A tryptophan on a helix, near a loop bearing proline and phenylalanine, marks this site on CutA1, a divalent ion tolerance protein from Actinomycetes. The binder is an antibody Fv. Its structures and all effects on binding are computed, so they are presumably sensible guesses, but none is a measurement.

Target: MGGQPDVCEIAITAPSVQWMDDFVRELIAEKLVAAVHLFEPVRSIYRWNGVVREEVEIRAAFHTRASLAPHVLERLHATHPFQVPGMVVLPIEGGNPDYLAWIYSETQGSD

Starting design: VH: QITLKESGPTLVKPTQTLTLTCTVSGFSLTSLAVHWIRQPPGKALEWLGVIWGLGEVKYNAAFMSRLTITKDNSKNQVVLTMNNMDPVDTATYYCARRNLDIGSFAYWGQGTLVTVSS VL: DIQMTQSPSSLSASVGDRVTITCKASQDIYIALAWYQQKPGKAPKLLIYDATSRETGVPDRFSGSGYGTDFTFTISSLQPEDIATYFCQQRYFSRPTFGQGTKLEIK

Co-folded model of the target and the binder:
Amino acid sequence: MGGQPDVCEIAITAPSVQWMDDFVRELIAEKLVAAVHLFEPVRSIYRWNGVVREEVEIRAAFHTRASLAPHVLERLHATHPFQVPGMVVLPIEGGNPDYLAWIYSETQGSD
Amino acid sequence: QITLKESGPTLVKPTQTLTLTCTVSGFSLTSLAVHWIRQPPGKALEWLGVIWGLGEVKYNAAFMSRLTITKDNSKNQVVLTMNNMDPVDTATYYCARRNLDIGSFAYWGQGTLVTVSS
Amino acid sequence: DIQMTQSPSSLSASVGDRVTITCKASQDIYIALAWYQQKPGKAPKLLIYDATSRETGVPDRFSGSGYGTDFTFTISSLQPEDIATYFCQQRYFSRPTFGQGTKLEIK
């Protein structure tokens, strides 16, 4: 089987619709990500400083090149309203080849 | 040890173009953003703009018509160019970097005072 | 842009006094606020980040509190070397904005 594009899904949560909307639009405009799926608000339940906390958060899933994930992280740290922002990078092991190629066509790169 | 240092002219005449250089050490410009921030005498700090690791720039809307930020990653230099200087642009100009872990400006250059007068 | 309104613009206090400076954001910024000290002729020095956390090497007489829109910076017992201008700054959006500053003087 031939090689596939090295792409990922980045999952980010934040407490504010306004912050997430600004973040998403900047990343798309600068071609740091190709697409974003915004979810309805979620319940976030976690332990922090020995206490179980419950918050309402906004979750977004971003599709981009794996090589751009560190740059997304830099932007996240600069503006995120939480001390420890939730960001995970999920490698994409396969999918619709036309969609994966489209991620490359819509993001920064030397190819 | 992370350092930033501004260099360039301290006197500029009205209408001239200001060019300032920020020389950095202890980190890579390909990875971390550098910001320009100025402070008119006795007044608040004003954010001018940023250049990110990949070379994207963002400018304060009040200055974007006459402001350009560029960099040379191999020389560890970030360059601020500001056209059509006016006496109200007299300020101390700083380059600064965020601490990646906390997001706040932990690293500042010493600043350079630029006076705009005839 | 998020407007940061700081008060007072100046204040005078005696050595040993408790000093309080406030900063109000034009919208909810959660904890995304920093406090800086700036002495004449010097670059700003980060004192407090994330509203309440002290930067390394900052004496414990400096503290911050607040969440959302209303933030407070406190010097618990003023020292002669604390004469400076103090600024708040938000990092909630990619375009940082600063408070007007508070000049602190010794009586």

Binder residues carry H: or L: for the heavy or light chain and are numbered sequentially along each. Target residues have no prefix. Each trial edits the parent, the best design so far, and only edits that improve on it are carried forward.

## Trial 1

What happens on changing L:tyrosine 92 to phenylalanine, in CDR-L3?

Prediction: The variant is expected to be a much stronger binder and becomes the parent. The hydrogen bond to Ser16 goes, but packing against Trp19 and Pro81 and the backbone hydrogen bond to Trp19 remain. This patch may prefer a ring without a polar tip. Elsewhere, H:Leu100 gains contact with Glu74, and H:Lys58 loses its salt bridge to Glu30.

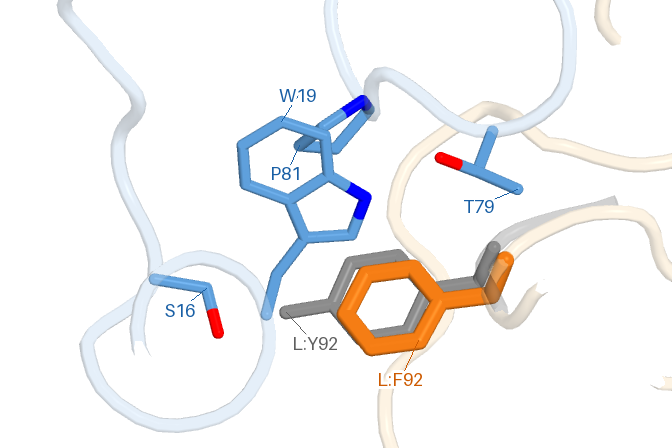
L:tyrosine 92 (gray) to phenylalanine (orange), with target Ser16, Trp19 and Pro81 in blue. Throughout, dashed lines are the polar contacts of just the one model drawn; a bond that most other predictions lack is treated as absent in the text.

## Trial 2

What follows from L:glutamine 27 to histidine in CDR-L1 and L:serine 94 to tyrosine in CDR-L3?

Prediction: Predicted binding is greatly reduced. L:Gln27 hydrogen-bonds to Gln18 and L:Ser94 to Glu26, whereas histidine only grazes Gln18 and tyrosine rests against Glu26. Bulk seems a poor substitute for these polar bonds.

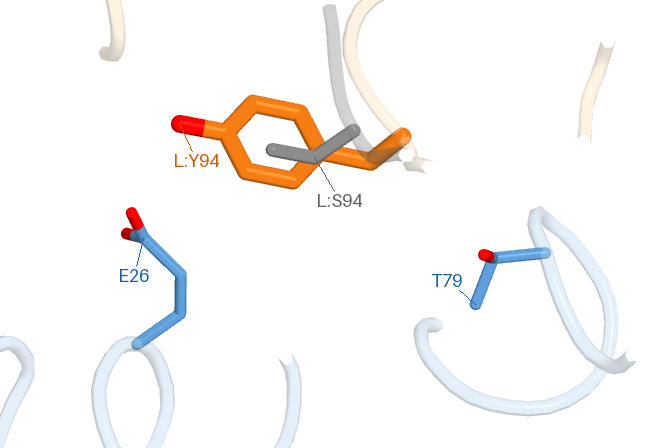
L:serine 94 to tyrosine, with Glu26 and Thr79.

## Trial 3

How does CDR-L3 take L:arginine 91 to asparagine with L:phenylalanine 92 to tyrosine?

Prediction: A much weaker binder is expected, with no reliable placement on the target. In the parent, L:Arg91 hydrogen-bonds to the backbone of His77 and His80. Asparagine is probably too short for that, and the returning hydroxyl may add to the cost.

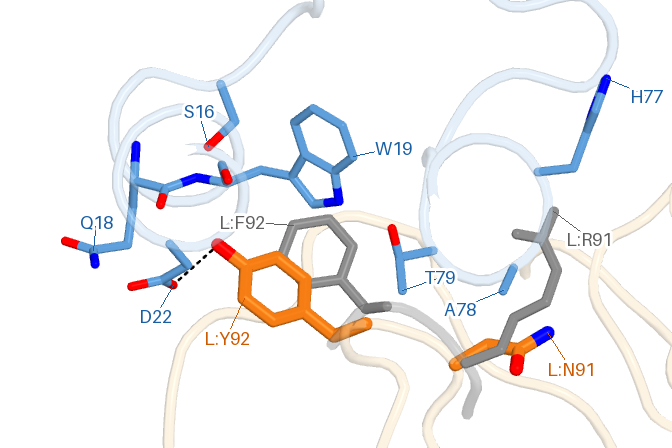
L:arginine 91 to asparagine and L:phenylalanine 92 to tyrosine, with Trp19 and His77.

## Trial 4

What about H:tryptophan 52 to tyrosine, in CDR-H2, with L:phenylalanine 92 to serine?

Prediction: Predicted binding falls sharply, and the new contacts are uncertain. Both edits shrink a packing surface, plausibly loosening the fit of H:Trp52 against Glu74 and Arg75 and of L:Phe92 against Trp19 and Pro81.

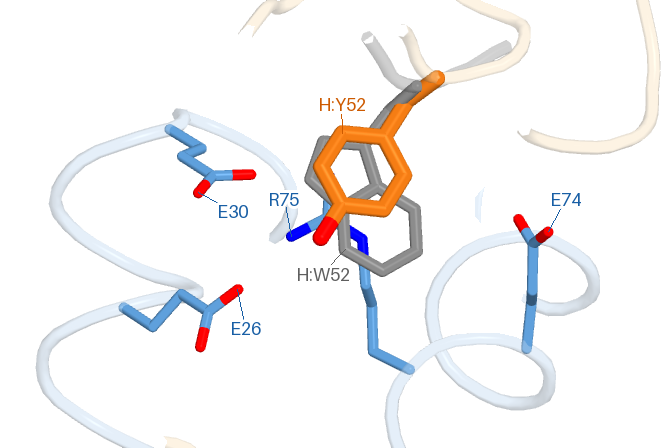
H:tryptophan 52 to tyrosine, with Glu74 and Arg75.

## Trial 5

What comes of H:isoleucine 102 to asparagine in CDR-H3 and L:alanine 32 to histidine in CDR-L1?

Prediction: This is expected to be a far weaker binder, without a dependable pose. The original residues only brush His77 and Thr79, respectively, so lost contacts hardly explain it. Histidine may need more room than is available.

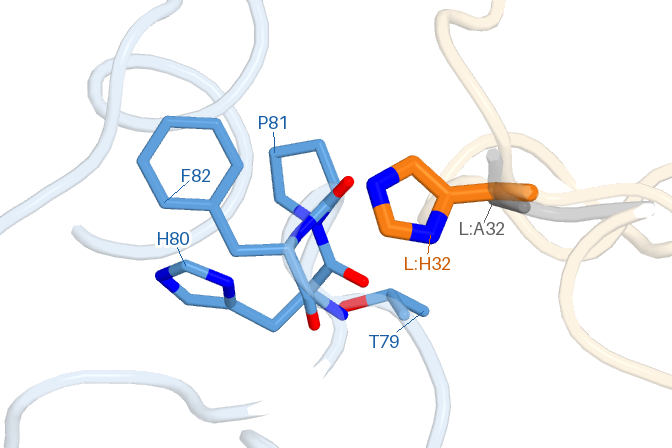
L:alanine 32 to histidine, laid onto the parent's pose, with Thr79, His80 and Pro81.

## Trial 6

How do L:aspartate 50 to serine in CDR-L2 and L:phenylalanine 93 to tryptophan in CDR-L3 fare?

Prediction: Predicted binding is reduced. Serine meets Gln83 more fully than aspartate does, but tryptophan loses phenylalanine's contact with Gln18 while keeping Asp22. L:Arg91 also loses its bond to His77, so the larger ring may be shifting the loop.

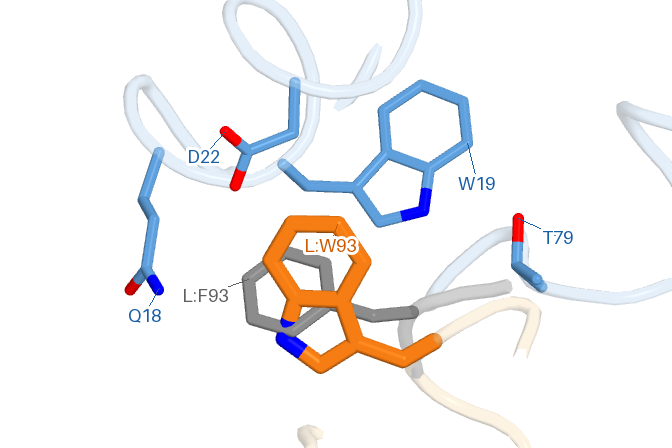
L:phenylalanine 93 to tryptophan, with Gln18, Trp19 and Asp22.

## Trial 7

What if H:arginine 98 to glycine, in CDR-H3, accompanies L:phenylalanine 92 to tryptophan?

Prediction: Expect a much weaker binder, whose position is unresolved. H:Arg98 lies against Ala78 and hydrogen-bonds to its backbone, a reach glycine lacks. Tryptophan may also crowd Trp19 and Pro81.

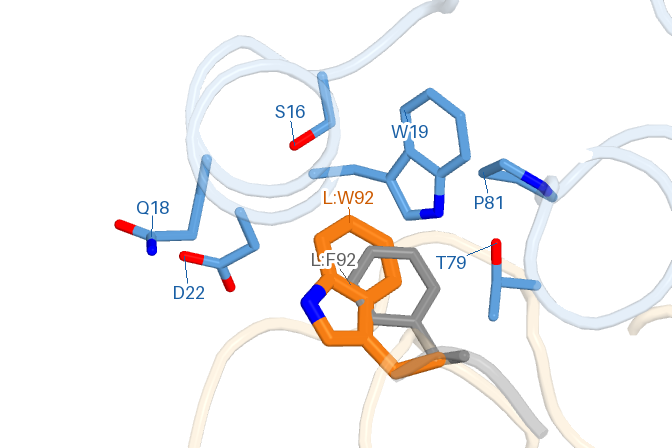
L:phenylalanine 92 to tryptophan, with Trp19 and Pro81.

## Trial 8

What results from H:leucine 32 to histidine, in CDR-H1, and H:arginine 98 to phenylalanine?

Prediction: Predicted binding is greatly reduced, and no trustworthy complex emerges. H:Leu32 only skims Glu74 in the parent. Phenylalanine offers bulk but cannot donate arginine's hydrogen bond to Ala78, though either edit could be responsible.

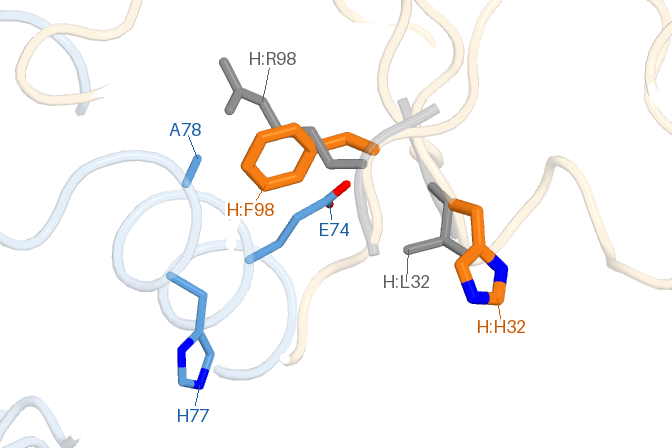
H:leucine 32 to histidine and H:arginine 98 to phenylalanine, with Glu74 and Ala78.

## Trial 9

And H:arginine 98 to leucine with L:alanine 32 to leucine?

Prediction: A far weaker binder is expected, its contacts undetermined. Leucine's nonpolar side chain cannot bond to the Ala78 backbone either, and enlarging L:Ala32 may crowd Thr79.

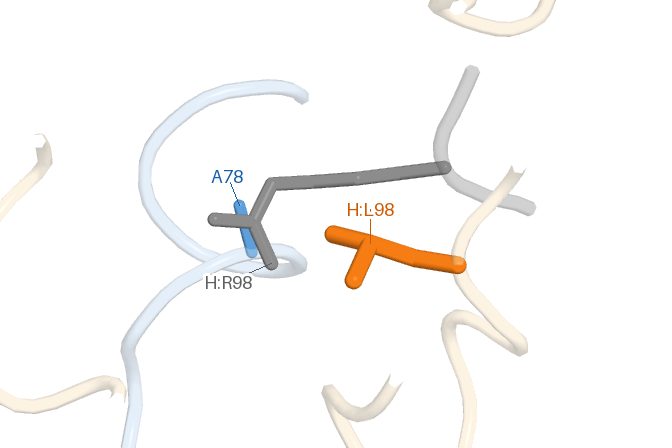
H:arginine 98 to leucine, with Ala78.

## Trial 10

What is the effect of H:serine 31 to isoleucine, in CDR-H1, with L:phenylalanine 92 to lysine?

Prediction: Predicted binding drops steeply, leaving no credible pose. H:Ser31 has only glancing contact with His71 and Glu74. Lysine puts a charge where a ring meets Trp19 and Pro81, which seems the likelier cause.

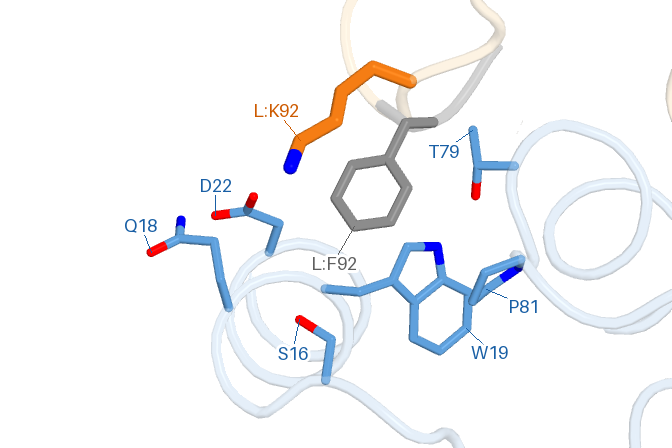
L:phenylalanine 92 to lysine, with Trp19 and Pro81.

## Trial 11

How about L:tyrosine 30 to aspartate, in CDR-L1, with L:phenylalanine 92 to valine?

Prediction: The variant is expected to bind much more weakly and cannot be placed reliably. L:Tyr30 covers Pro15, Ser16 and Pro81, sharing the last with L:Phe92. Aromatic faces stack well on proline, and these smaller replacements probably leave the patch uncovered.

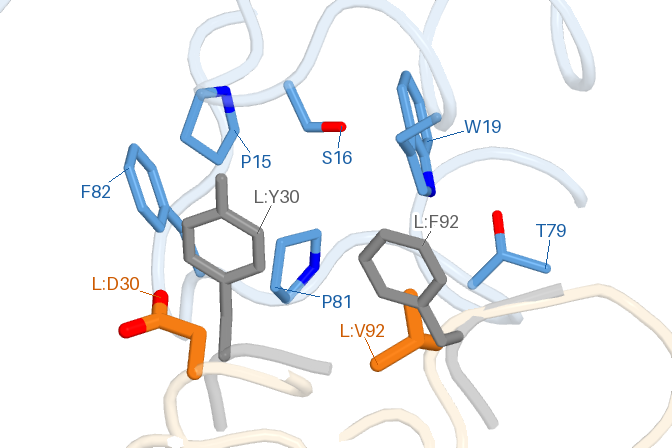
L:tyrosine 30 to aspartate and L:phenylalanine 92 to valine, with Pro15, Trp19 and Pro81.

## Trial 12

What does L:phenylalanine 93 to proline do alone?

Prediction: Predicted binding is greatly reduced, and the pose is uncertain. The parent's ring rests on Gln18 and Asp22. Beyond removing it, proline restricts the backbone and may distort the loop carrying L:Arg91 and L:Phe92.

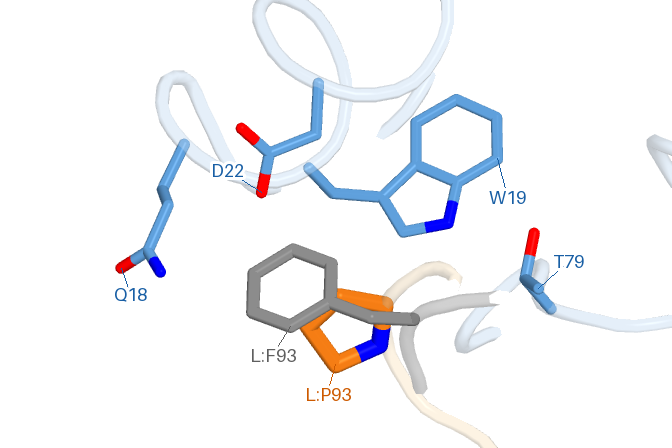
L:phenylalanine 93 to proline, with Gln18 and Asp22.

## Trial 13

Where do L:arginine 91 to glutamine and L:phenylalanine 93 to threonine lead?

Prediction: A much weaker binder is expected, with no settled arrangement. Glutamine lacks the charge and reach that arginine brings to the backbone of His77 and His80. Threonine removes the ring beside Gln18 and Asp22, but this trial cannot separate the two effects.

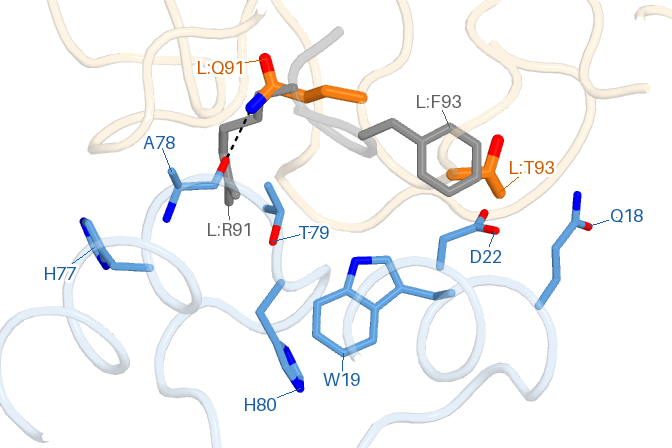
L:arginine 91 to glutamine and L:phenylalanine 93 to threonine, with Asp22, His77 and His80.

## Trial 14

How does CDR-H2 respond to H:lysine 58 to asparagine?

Prediction: Predicted binding is reduced. A salt bridge with Glu26 gives way to a hydrogen bond with Glu30. A neutral amide probably suits this acidic stretch of helix less than a positive charge does.

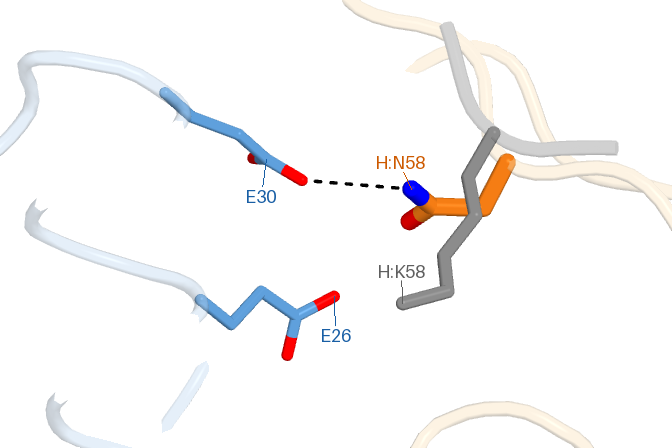
H:lysine 58 to asparagine, with Glu26 and Glu30.

## Trial 15

What happens with H:tryptophan 52 to aspartate and H:lysine 58 to histidine?

Prediction: Expect a far weaker binder, with no dependable contacts to inspect. The broad ring against Glu74 and Arg75 is gone, as is the lysine that pairs with Glu26. Nearby target glutamates may also repel the aspartate.

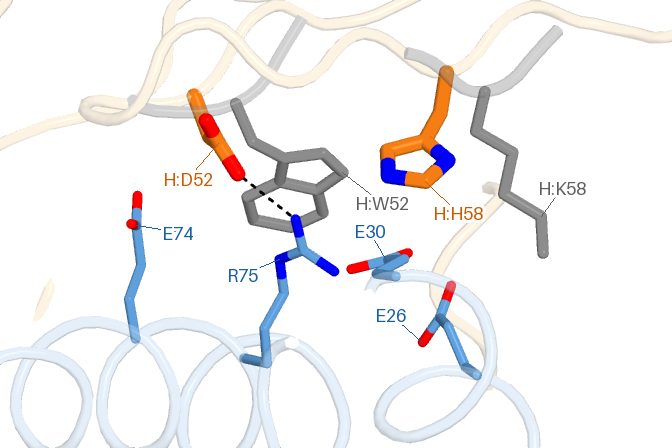
H:tryptophan 52 to aspartate and H:lysine 58 to histidine, with Glu26, Glu74 and Arg75.

## Trial 16

What does L:arginine 91 to tyrosine do by itself?

Prediction: Predicted binding is sharply reduced, and the complex is poorly defined. This lone edit isolates L:Arg91. A rigid, neutral ring presumably cannot reproduce its bonds to the backbone of His77 and His80.

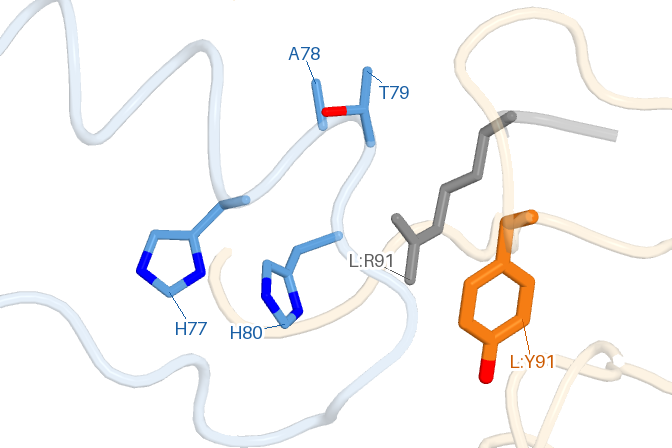
L:arginine 91 to tyrosine, with His77 and His80.

## Trial 17

What follows from H:glutamate 56 to serine in CDR-H2 and H:leucine 100 to tyrosine in CDR-H3?

Prediction: Predicted binding is improved, and both edits enter the parent. Tyrosine keeps leucine's contact with Glu74, adds Leu73, and hydrogen-bonds to the Pro70 backbone, while its own backbone bonds to His77. Serine gives up glutamate's bond to Gln108 but stays against Glu30, possibly easing charge repulsion. Either edit may supply the gain.

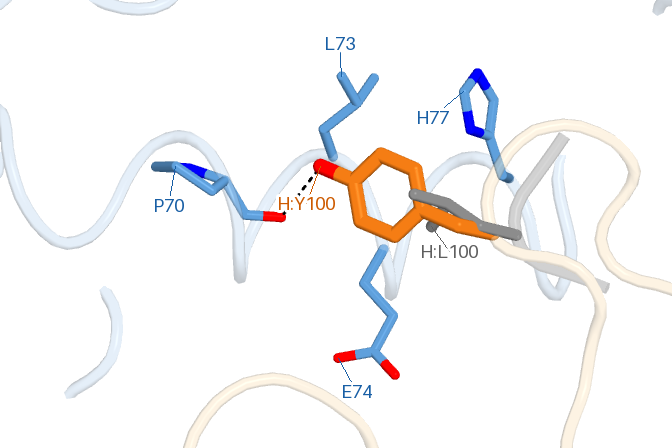
H:leucine 100 to tyrosine, with Pro70, Leu73, Glu74 and His77.

## Trial 18

How do L:aspartate 50 to threonine and L:phenylalanine 93 to threonine fare?

Prediction: The variant is expected to be a stronger binder, and both edits are kept. L:Thr50 settles against Gln83, which aspartate scarcely reaches. L:Thr93 leaves Gln18 and Asp22 and merely brushes Thr79. With L:Ile31 also losing Pro81 and L:Arg91 losing His77, the contacts do not readily explain the gain.

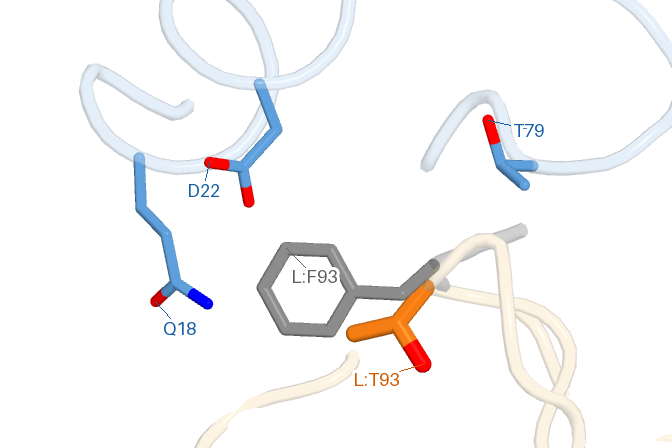
L:phenylalanine 93 to threonine, with Gln18, Asp22 and Thr79.

## The resulting design

Best design overall: VH: QITLKESGPTLVKPTQTLTLTCTVSGFSLTSLAVHWIRQPPGKALEWLGVIWGLGSVKYNAAFMSRLTITKDNSKNQVVLTMNNMDPVDTATYYCARRNYDIGSFAYWGQGTLVTVSS VL: DIQMTQSPSSLSASVGDRVTITCKASQDIYIALAWYQQKPGKAPKLLIYTATSRETGVPDRFSGSGYGTDFTFTISSLQPEDIATYFCQQRFTSRPTFGQGTKLEIK

It differs from the start by H:Ser56, H:Tyr100, L:Thr50, L:Phe92 and L:Thr93, and is expected to be a much stronger binder.

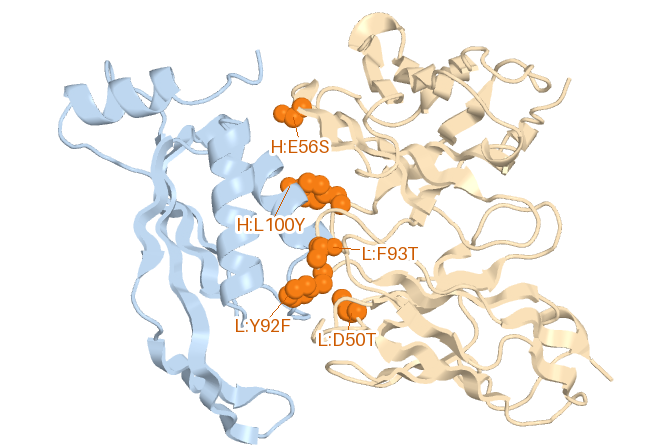
The final complex, with the target pale blue, the binder pale orange and side chains that differ from the start as orange spheres.

## What the target wants

The predictions favor aromatic cover for Trp19 and the nearby prolines, most clearly from L:Phe92 and probably from L:Tyr30. They also favor arginines reaching the target backbone around Ala78 and His80. L:Arg91 is supported by a single edit, and H:Arg98 only by paired ones.

Along the helix bearing Glu74, large rings such as H:Trp52 and H:Tyr100 appear preferred. Small neutral residues, H:Ser56 and L:Thr50, seem to suit Glu30 and Gln83. All four rest on paired edits. H:Lys58 is favored over asparagine, although its salt bridge is absent from the final model.

The predictions argue against proline at L:93, where a ring is nonetheless dispensable. More tentatively, they discourage bulk at L:32, trading the polar bonds of L:Gln27 and L:Ser94 for rings, and placing small or charged side chains at L:30, L:92 or H:52.